An arginine on a helix, next to another arginine and one turn from a lysine, marks the site considered here on TsaE, a tRNA threonylcarbamoyladenosine biosynthesis protein from an unclassified member of the Parcubacteria group. The binder was a nanobody of 126 residues.

Target sequence: MPQLSGRRISDGLFFLSGGPFVSIVQDMKIKSDSEKTTRRIAAILAEEIVRTKKAREAFVVALQGDLGSGKSTFARGFIRGCGIKARVPSPSFLIYRRYSTRNPKFNFENIYHLDLYRLQKNAAANELKKLGWDEIVRGRNIVLIEWADKTRGLIPKNSMRVTFFYGREENERIISIKSRR

Starting nanobody: QVQLVESGGGLVQAGGSLRLSCAASGRTFSIYDMGWFRQAPGKEREIVGAIDFGDDDTYYADSVRGRVTISRDYAQNTVYLQMNSLKPEDTAVYYCAAGLGSDLSSSRKPSGYDYWGQGTQVTVSS

A model of the two together, with the target as the first chain:
């Protein structure tokens, strides 16, 4: 009997979200069979983060993977899971978008979605500094960064890293979530 | 884990309208596909319509297409089924369901749903 990958994935993520203490230091690999499943995984993770993490500094999620591997799909689901109902456009022509949370029960004030795809590797750090990167990472923010490997040294070491791989089937992806305390 | 409670059923004359509500409790309402199903006496439970996670795309069974609308209110954790131009054939117990299916075909079948409400009776008189 095929257990739907979304159901098994939800059980794993639900367990993380339902426990009295949610540790994100444990590495995970999750199969996704569709864009819808990828968005659902992202939304579950986001809901857990906004409800359980202390907002003394930014929570940074670095999205890594080849073009078309699911980073932007994940980012859209994540932002929706943070309670943002506005249209979440593709950021491929923008360096960043900022969304304000409106729920006082959430631990974060803003969500920043950065896409560094169009930046040259040697220019990305300068562009982040122009955005006020130091203030963003010290604030009560969630920061999603696509193509984060272009920002050598600026991504906090305790960031969550989400890496996307193509699976065996055309729509299948493997989503690796790694967190360093 | 989500609990679902339907309301708004009752007796209505043919041609009338009725709005059913499904109040969801629990932490993860926003991640579920939501479906409305119905079961008439002696018949199997059948899809009325569904609203997909995230994008809120909707599906309606052919027998009700054009007469019903599903909507979701994320702030109230509630799904609605607006039914218009009701017919005696619409008489049934209506169920709200929540599921985590990965494709459209699973959201159209009872087997794609993990949580179910208790049901609310809709009776359409001639």
């Amino acid at each position: 009997m095929p257990q739907l990958s979304g159901r098994r994935i939800s059980d794993g993520l639900f367990f993380l979200s339902g426990g009295p203490f949610v540790s994100i230091v444990q590495d995970m690999k999750i199969k996704s069979d569709s864009e819808k499943t990828t968005r659902r995984i992202a939304a579950i993770l986001a809901e857990e983060i906004v409800r359980t993490k202390k907002a003394r500094e930014a929570f940074v999620v670095a999205l890594q993977g080849d073009l078309g591997s699911g980073k932007s799909t994940f980012a859209r689901g994540f932002i929706r899971g943070c309670g943002i109902k506005a249209r979440v456009p593709s950021p491929s022509f923008l360096i960043y978008r900022r969304y304000s949370t409106r729920n006082p029960k959430f631990n974060f004030e803003n969500i920043y979605h950065l896409d560094l795809y169009r930046l040259q590797k040697n220019a990305a750090a300068n562009e982040l500094k122009k955005l006020g990167w130091d203030e963003i990472v010290r604030g009560r923010n969630i920061v999603l960064i696509e193509w984060a490997d272009k920002t050598r040294g600026l991504i906090p070491k305790n960031s969550m890293r989400v890496t996307f791989f193509y699976g065996r089937e055309e729509n299948e992806r493997i989503i690796s979530i790694k967190s360093r305390r | 884990q989500v609990q679902l409670v339907e309301s708004g059923g009752g007796l209505v004359q043919a041609g009338g309208s009725l709005r059913l509500s499904c109040a969801a409790s629990g932490r993860t309402f926003s991640i579920y596909d939501m479906g409305w199903f119905r079961q008439a006496p002696g018949k199997e439970r059948e899809i009325v319509g569904a609203i997909d996670f995230g994008d809120d795309d909707t599906y309606y069974a052919d027998s009700v297409r054009g007469r019903v609308t599903i909507s979701r209110d994320y702030a109230q954790n509630t799904v609605y089924l607006q039914m218009n131009s009701l017919k005696p054939e619409d008489t049934a117990v209506y169920y709200c369901a929540a599921g985590l299916g990965s494709d459209l075909s699973s959201s159209r079948k009872p087997s794609g749903y993990d949580y179910w409400g208790q049901g609310t009776q809709v009776t359409v008189s001639s």

Every structure and every effect on binding below was computed, and none was measured. Each candidate was made from the best design so far, called the parent, and compared with it. Residues are numbered sequentially along each chain, not by an antibody scheme, and substitutions always belong to the nanobody.

## Candidate 1: G101Q

G101Q, in CDR3, gave a predicted loss. Glutamine adds a polar side chain and restricts a backbone that glycine leaves flexible. Neither the starting nanobody nor this candidate could be placed reliably on the target, however, so no contact explained the result.

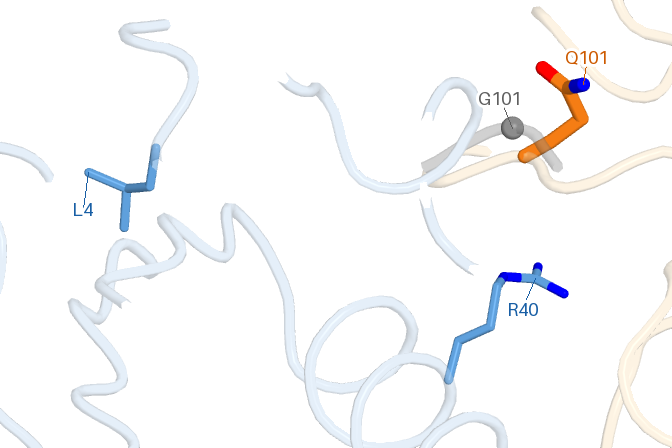
G101Q is shown near target L4 and R40, with the old side chain in gray, the new one in orange and target residues in blue. Dashes in these pictures mark polar contacts in a single prediction; some don't hold up in repeat predictions, and the text doesn't count them.

## Candidate 2: D103W

A predicted loss also followed D103W. This exchanged a small, negatively charged CDR3 side chain for a bulky aromatic one. With the binding mode uncertain before and after, the cost of removing charge could not be told from that of adding bulk.

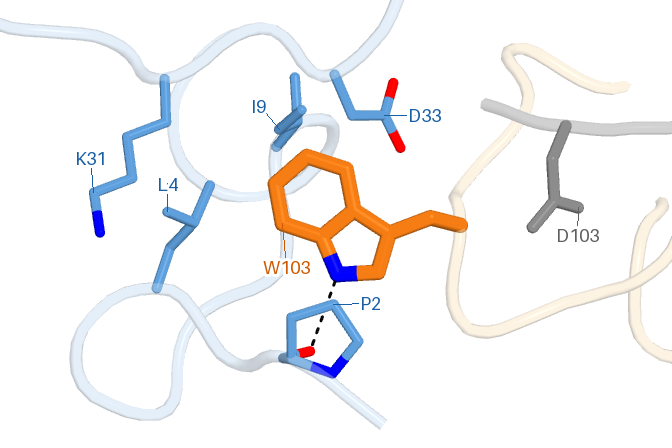
D103W is shown with target P2, L4, I9, K31 and D33, with the parent laid onto the candidate's pose.

## Candidate 3: S102D

S102D was predicted to weaken binding. It replaced a hydroxyl in CDR3 with a carboxylate, which might seem a natural match for a target rich in lysine and arginine. No dependable arrangement of the two proteins emerged, so extra negative charge here was evidently not enough.

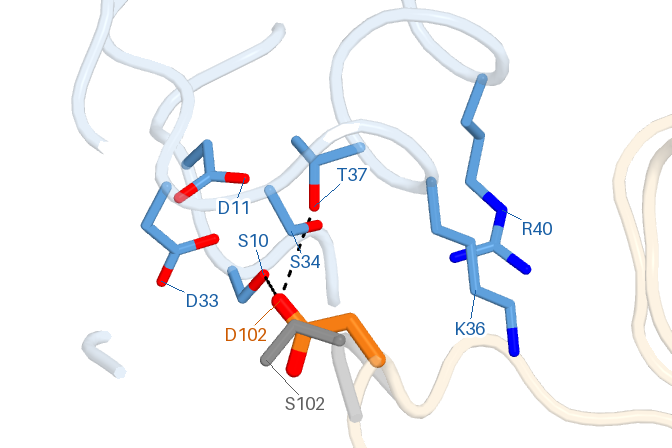
S102D is shown among target residues including D33, S34, K36, T37 and R40.

## Candidate 4: F53W/D56G

In CDR2, the pair F53W/D56G produced a predicted loss. One substitution enlarged an aromatic ring, while the other removed an acid and loosened the backbone. The complex remained poorly defined, and neither could be blamed individually.

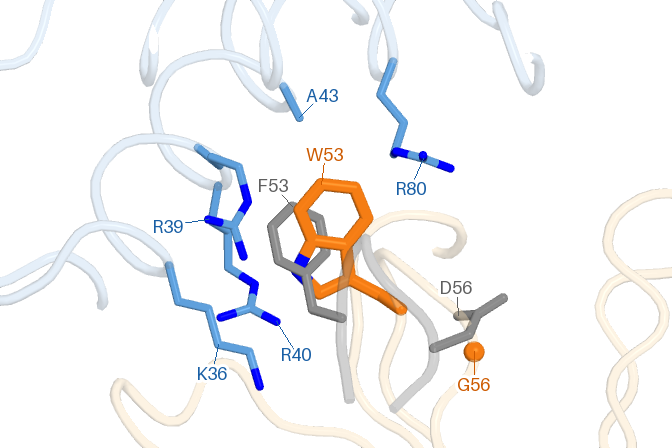
F53W/D56G is shown with target K36, R39, R40, A43 and R80.

## Candidate 5: F53D

Changing the same phenylalanine to an acid, F53D, brought a predicted loss as well. Both candidates that replaced this ring had now fallen behind, which hinted that phenylalanine suited the position, although there were no trustworthy contacts to support the idea.

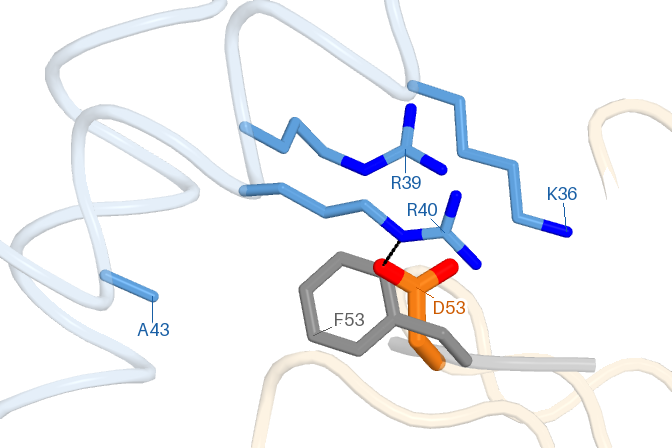
F53D is shown beside target K36, R39, R40 and A43.

## Candidate 6: G101Y/S102R

G101Y/S102R came out as a predicted loss. Two small CDR3 residues became large ones, one aromatic and one positively charged. Crowding or repulsion from the basic target was conceivable, but the placement was too uncertain to say. The starting nanobody remained the parent.

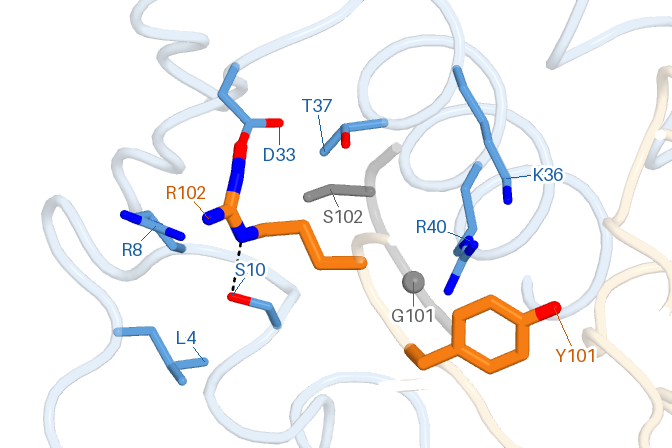
G101Y/S102R is shown with target residues including R8, D33, K36, T37 and R40.

## Candidate 7: G54E/P110S

G54E/P110S gave a predicted gain, and the nanobody now took up a credible position on the target. In CDR2, the new E54 lay against target R39 and formed a salt bridge with it, while also making a backbone hydrogen bond to target R80. S110, in CDR3, had no consistent contact with the target.

Glutamate suits an arginine partner because its methylene groups can rest along the long side chain while its carboxylate pairs with the charged tip. That made E54 the likelier contributor, but removing a proline could also have altered CDR3, and the two effects were not separated. Both substitutions were carried forward.

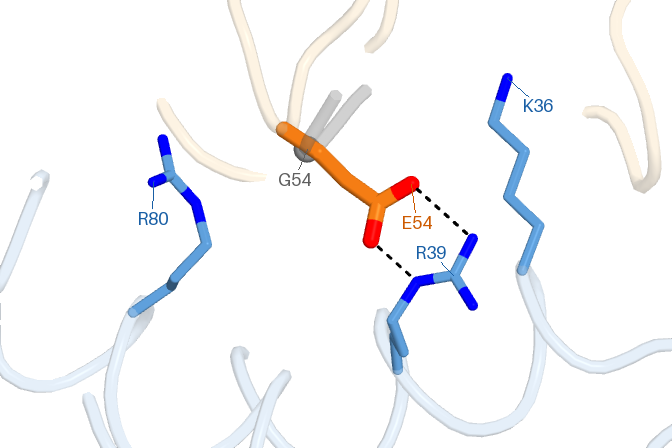
G54E is shown with target K36, R39 and R80.

## Candidate 8: D56L

A further predicted gain came with D56L. The parent's aspartate in CDR2 had no stable partner on the target, and the leucine only grazed target R80. More happened around it: nanobody F53 settled against target R39, and E54 added packing and a salt bridge with target R80. Nanobody D52 gave up its salt bridge to target K36.

Replacing an unpaired acid in an acidic loop may have let its neighbors sit more favorably against the arginines. This candidate became the parent.

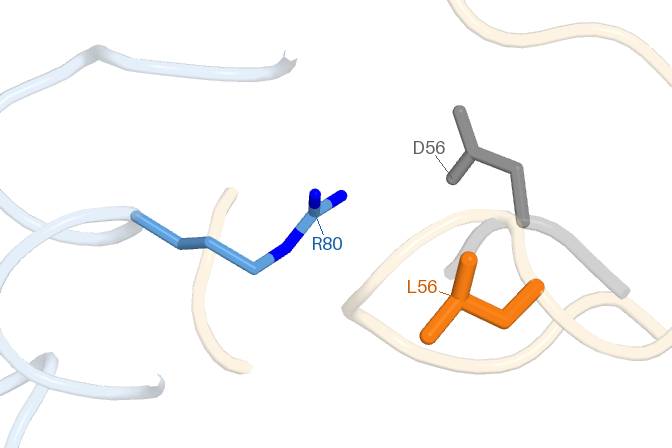
D56L is shown beside target R80, with the parent laid onto the candidate's pose.

## Candidate 9: G101Q

On the new parent, G101Q again led to a predicted loss. G101 had made a backbone hydrogen bond to target R40, whereas the glutamine lay against target I9 and the nanobody shifted. Nanobody T28 gained a hydrogen bond to target E47, but E54 lost its packing against target R80, and S102 lost its backbone hydrogen bond to target S34.

Glycine probably let this stretch of CDR3 approach the helix closely, a reading consistent with the earlier glutamine and tyrosine candidates. G101 was kept.

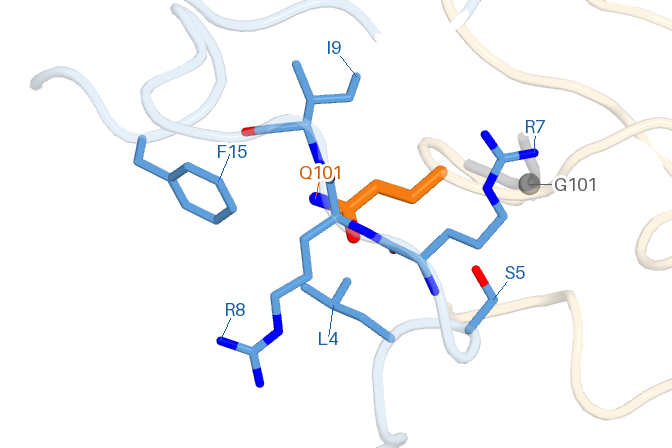
G101Q is shown with target residues including R7, R8, I9 and F15, with the parent laid onto the candidate's pose.

## Candidate 10: D33W

D33W, in CDR1, caused a large predicted loss. In the parent, nanobody D33 formed salt bridges with target K36 and R40, which lie one turn apart on the same face of the helix. With tryptophan there, the nanobody could no longer be placed with confidence.

A compact carboxylate can pair with both positive groups at once. An indole ring offers no negative charge and needs much more room, and either difference could have disrupted the site. The substitution was discarded.

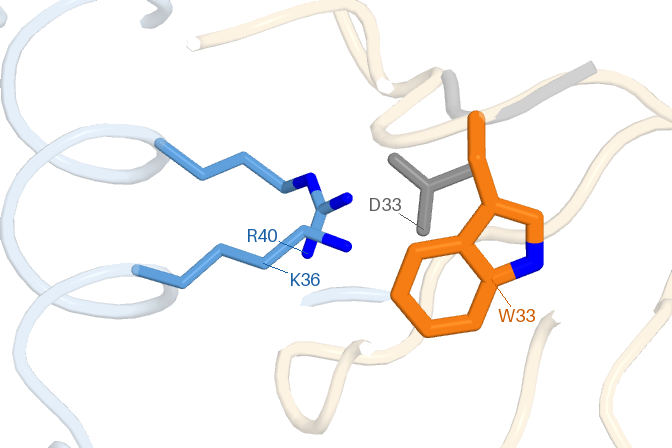
D33W is shown with target K36 and R40, with the candidate laid onto the parent's pose.

## Candidate 11: D33L/E54G

The predicted loss from D33L/E54G was also large. Together these removed the acid paired with target K36 and R40 and the acid paired with target R39 and R80, and no reliable binding mode remained.

Leucine is much closer to aspartate in size than tryptophan is, so missing charge offered a common explanation for both results at position 33. Because E54 changed too, the share belonging to D33L was unknown. The parent kept both acids.

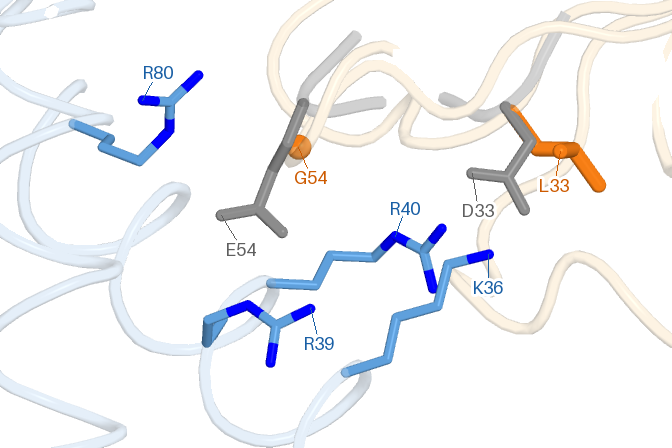
D33L/E54G is shown with target K36, R39, R40 and R80, with the candidate laid onto the parent's pose.

## Candidate 12: E54G/S105G

E54G/S105G resulted in a large predicted loss. Glycine at position 54 preserved the backbone hydrogen bond to target R80, but the packing and salt bridges with target R39 and R80 disappeared. The nanobody moved, and its D52 regained a salt bridge to target K36 without making up the difference.

Position 105, in CDR3, made no lasting contact as either serine or glycine. The contacts therefore pointed to the glutamate side chain as the main loss, though added flexibility in CDR3 could have contributed. Neither substitution was retained.

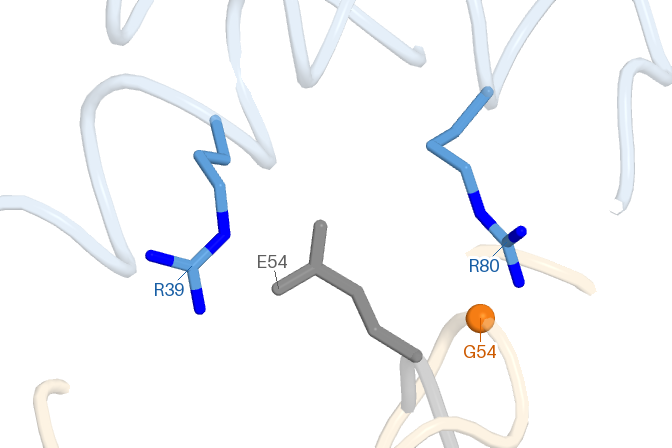
E54G is shown with target R39 and R80.

## Candidate 13: D114I

With D114I, near the end of CDR3, there was a predicted gain. Neither aspartate nor isoleucine held a steady contact with the target, but nanobody I31 and L100 both came to rest against P20 in a target loop.

The effect seemed to be indirect. Exchanging a charge for a branched hydrophobic side chain may have adjusted CDR3 and its neighbors enough to meet the nonpolar proline ring, although the contacts did not reveal how. D114I was carried forward.

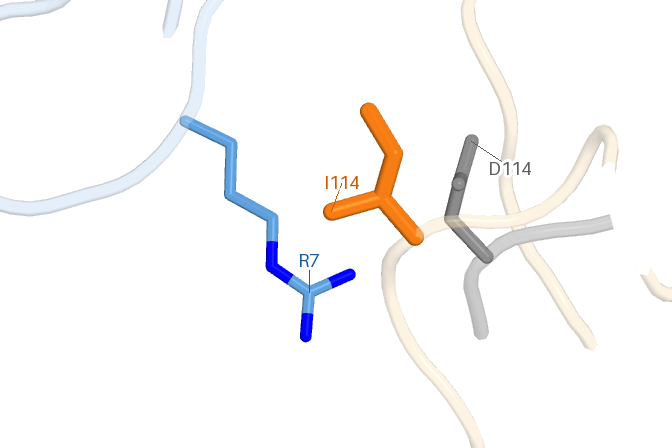
D114I is shown with target R7.

## Candidate 14: D103W

Applied to this parent, D103W gave a large predicted loss. The aspartate had only brushed target K36, and the tryptophan found no stable partner. The nanobody shifted so that its D52 and D57 paired with target K36, while its D33 lost that salt bridge. Packing of nanobody I31 against target P20 and of L56 against target R80 was also lost.

A residue with little direct contact can still matter. D103 may have supported the loop's shape or complemented the nearby positive charge, and it stayed in the parent.

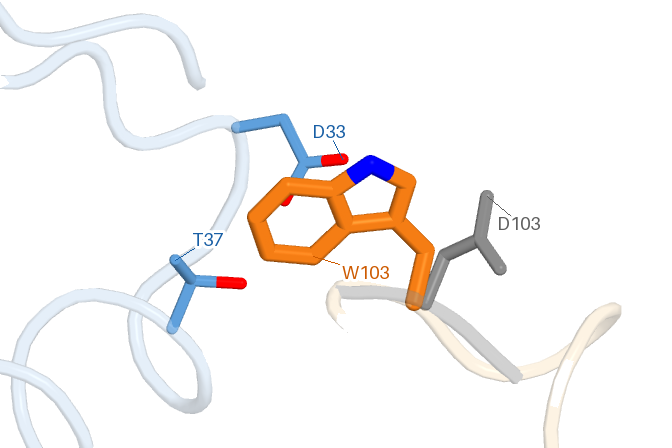
D103W is shown with target D33 and T37, with the parent laid onto the candidate's pose.

## Candidate 15: D55E/D103W

D55E/D103W likewise ended in a large predicted loss. Position 55, in CDR2, had no regular target contact with either acid. This time W103 traded the aspartate's light touch on target K36 for packing against target L13, T37, R40, I41 and I44, and nanobody I114 reached target F15.

Meanwhile, nanobody S102 lost its hydrogen bonds to target D33 and S34, and L56 left target R80. The extensive new packing apparently did not repay the disturbance to existing contacts, and the pair was dropped.

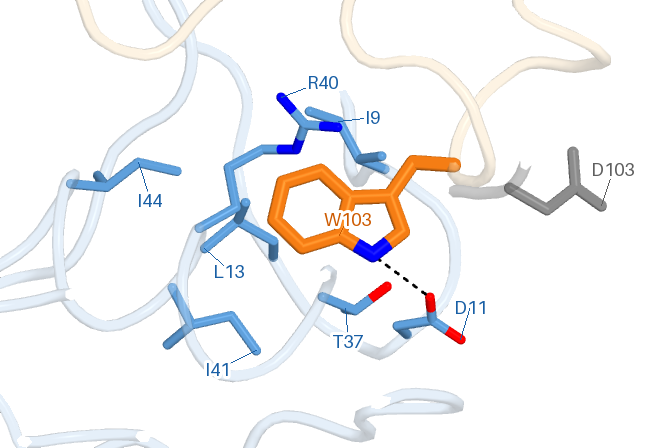
D103W is shown with target residues including L13, T37, R40, I41 and I44, with the parent laid onto the candidate's pose.

## Candidate 16: Y115V

Y115V left predicted binding essentially unchanged. Neither the tyrosine nor the smaller valine engaged the target consistently from the end of CDR3, which suggested that the ring contributed little to the interface. The parent was kept, with Y115.

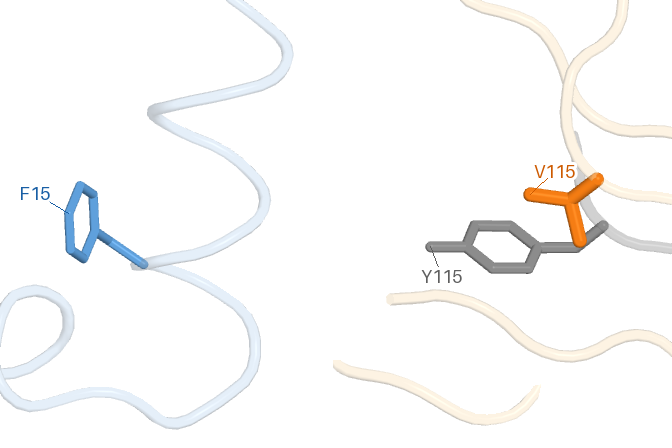
Y115V is shown with target F15.

## Candidate 17: D103W/L104V

A large predicted loss accompanied D103W/L104V. W103 lay against target K36, which the aspartate had only skimmed, and position 104 had no persistent contact before or after. The nanobody shifted, and its D52 and D57 again took over target K36 from its D33. Nanobody I31 lost contact with target P20, and E54 lost its backbone hydrogen bond to target R80.

Tryptophan at position 103 had fared poorly alone and in combination, whether or not it packed against the target. That suggested a cost from losing the small acid or from accommodating the ring. The parent stood.

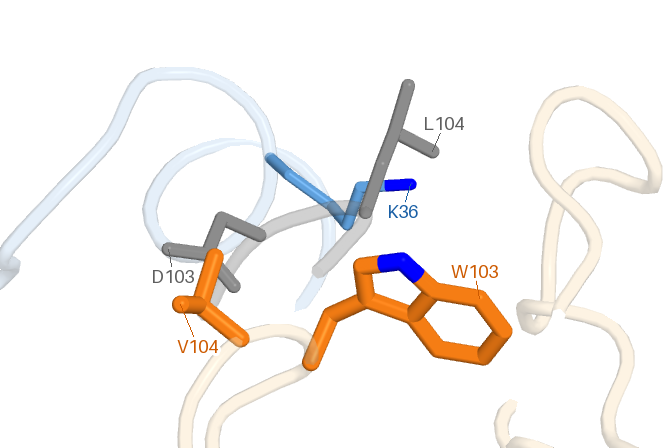
D103W/L104V is shown with target K36.

## The resulting design

The best design overall was candidate 13, carrying G54E/D56L/P110S/D114I. It showed a large predicted gain over the starting nanobody, with moderate confidence in the modelled interface.

Final nanobody: QVQLVESGGGLVQAGGSLRLSCAASGRTFSIYDMGWFRQAPGKEREIVGAIDFEDLDTYYADSVRGRVTISRDYAQNTVYLQMNSLKPEDTAVYYCAAGLGSDLSSSRKSSGYIYWGQGTQVTVSS

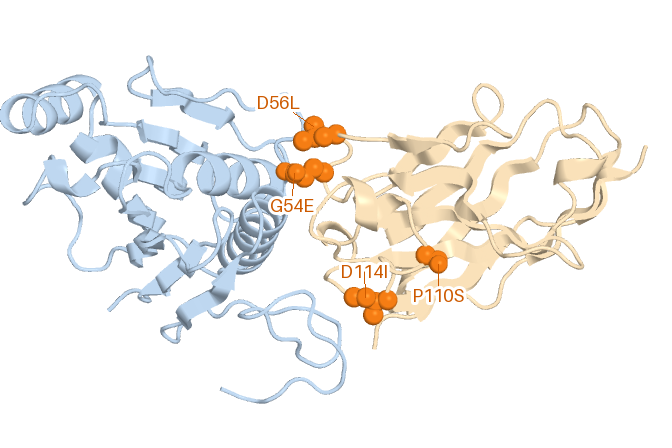
The whole complex is shown with the target in pale blue, the nanobody in pale orange and the side chains of G54E/D56L/P110S/D114I as orange spheres.

## What this target wants from a binder

The predictions favored well-placed acids facing the basic patch formed by target K36, R39, R40 and R80. Aspartate at nanobody position 33 bridged target K36 and R40, and glutamate at position 54 bridged target R39 and R80. Placement seemed to count for more than overall charge, since adding an acid at position 53 or 102 of the starting nanobody gave predicted losses, while replacing unpaired acids with leucine at 56 and isoleucine at 114 gave predicted gains.

Target R40 was the center of the modelled interface, making backbone hydrogen bonds with nanobody I31, L100 and G101. Hydrophobic side chains surrounded it: nanobody F53 lay across target K36, R39 and R40, I31 met target P20 and I44, and L100 met target F15, P20 and R40. Small polar residues added hydrogen bonds, from nanobody S30 to target E47 and from S102 to target D33 and S34. Positions 30, 31 and 100 were never varied, so their preferences rested on the model alone.

The predictions also favored keeping CDR3 positions 101 to 103 small, as glycine, serine and aspartate. They argued against removing the acids at positions 33 and 54, and against adding bulk at 101 or 103, even when the larger side chain found new target surface to cover.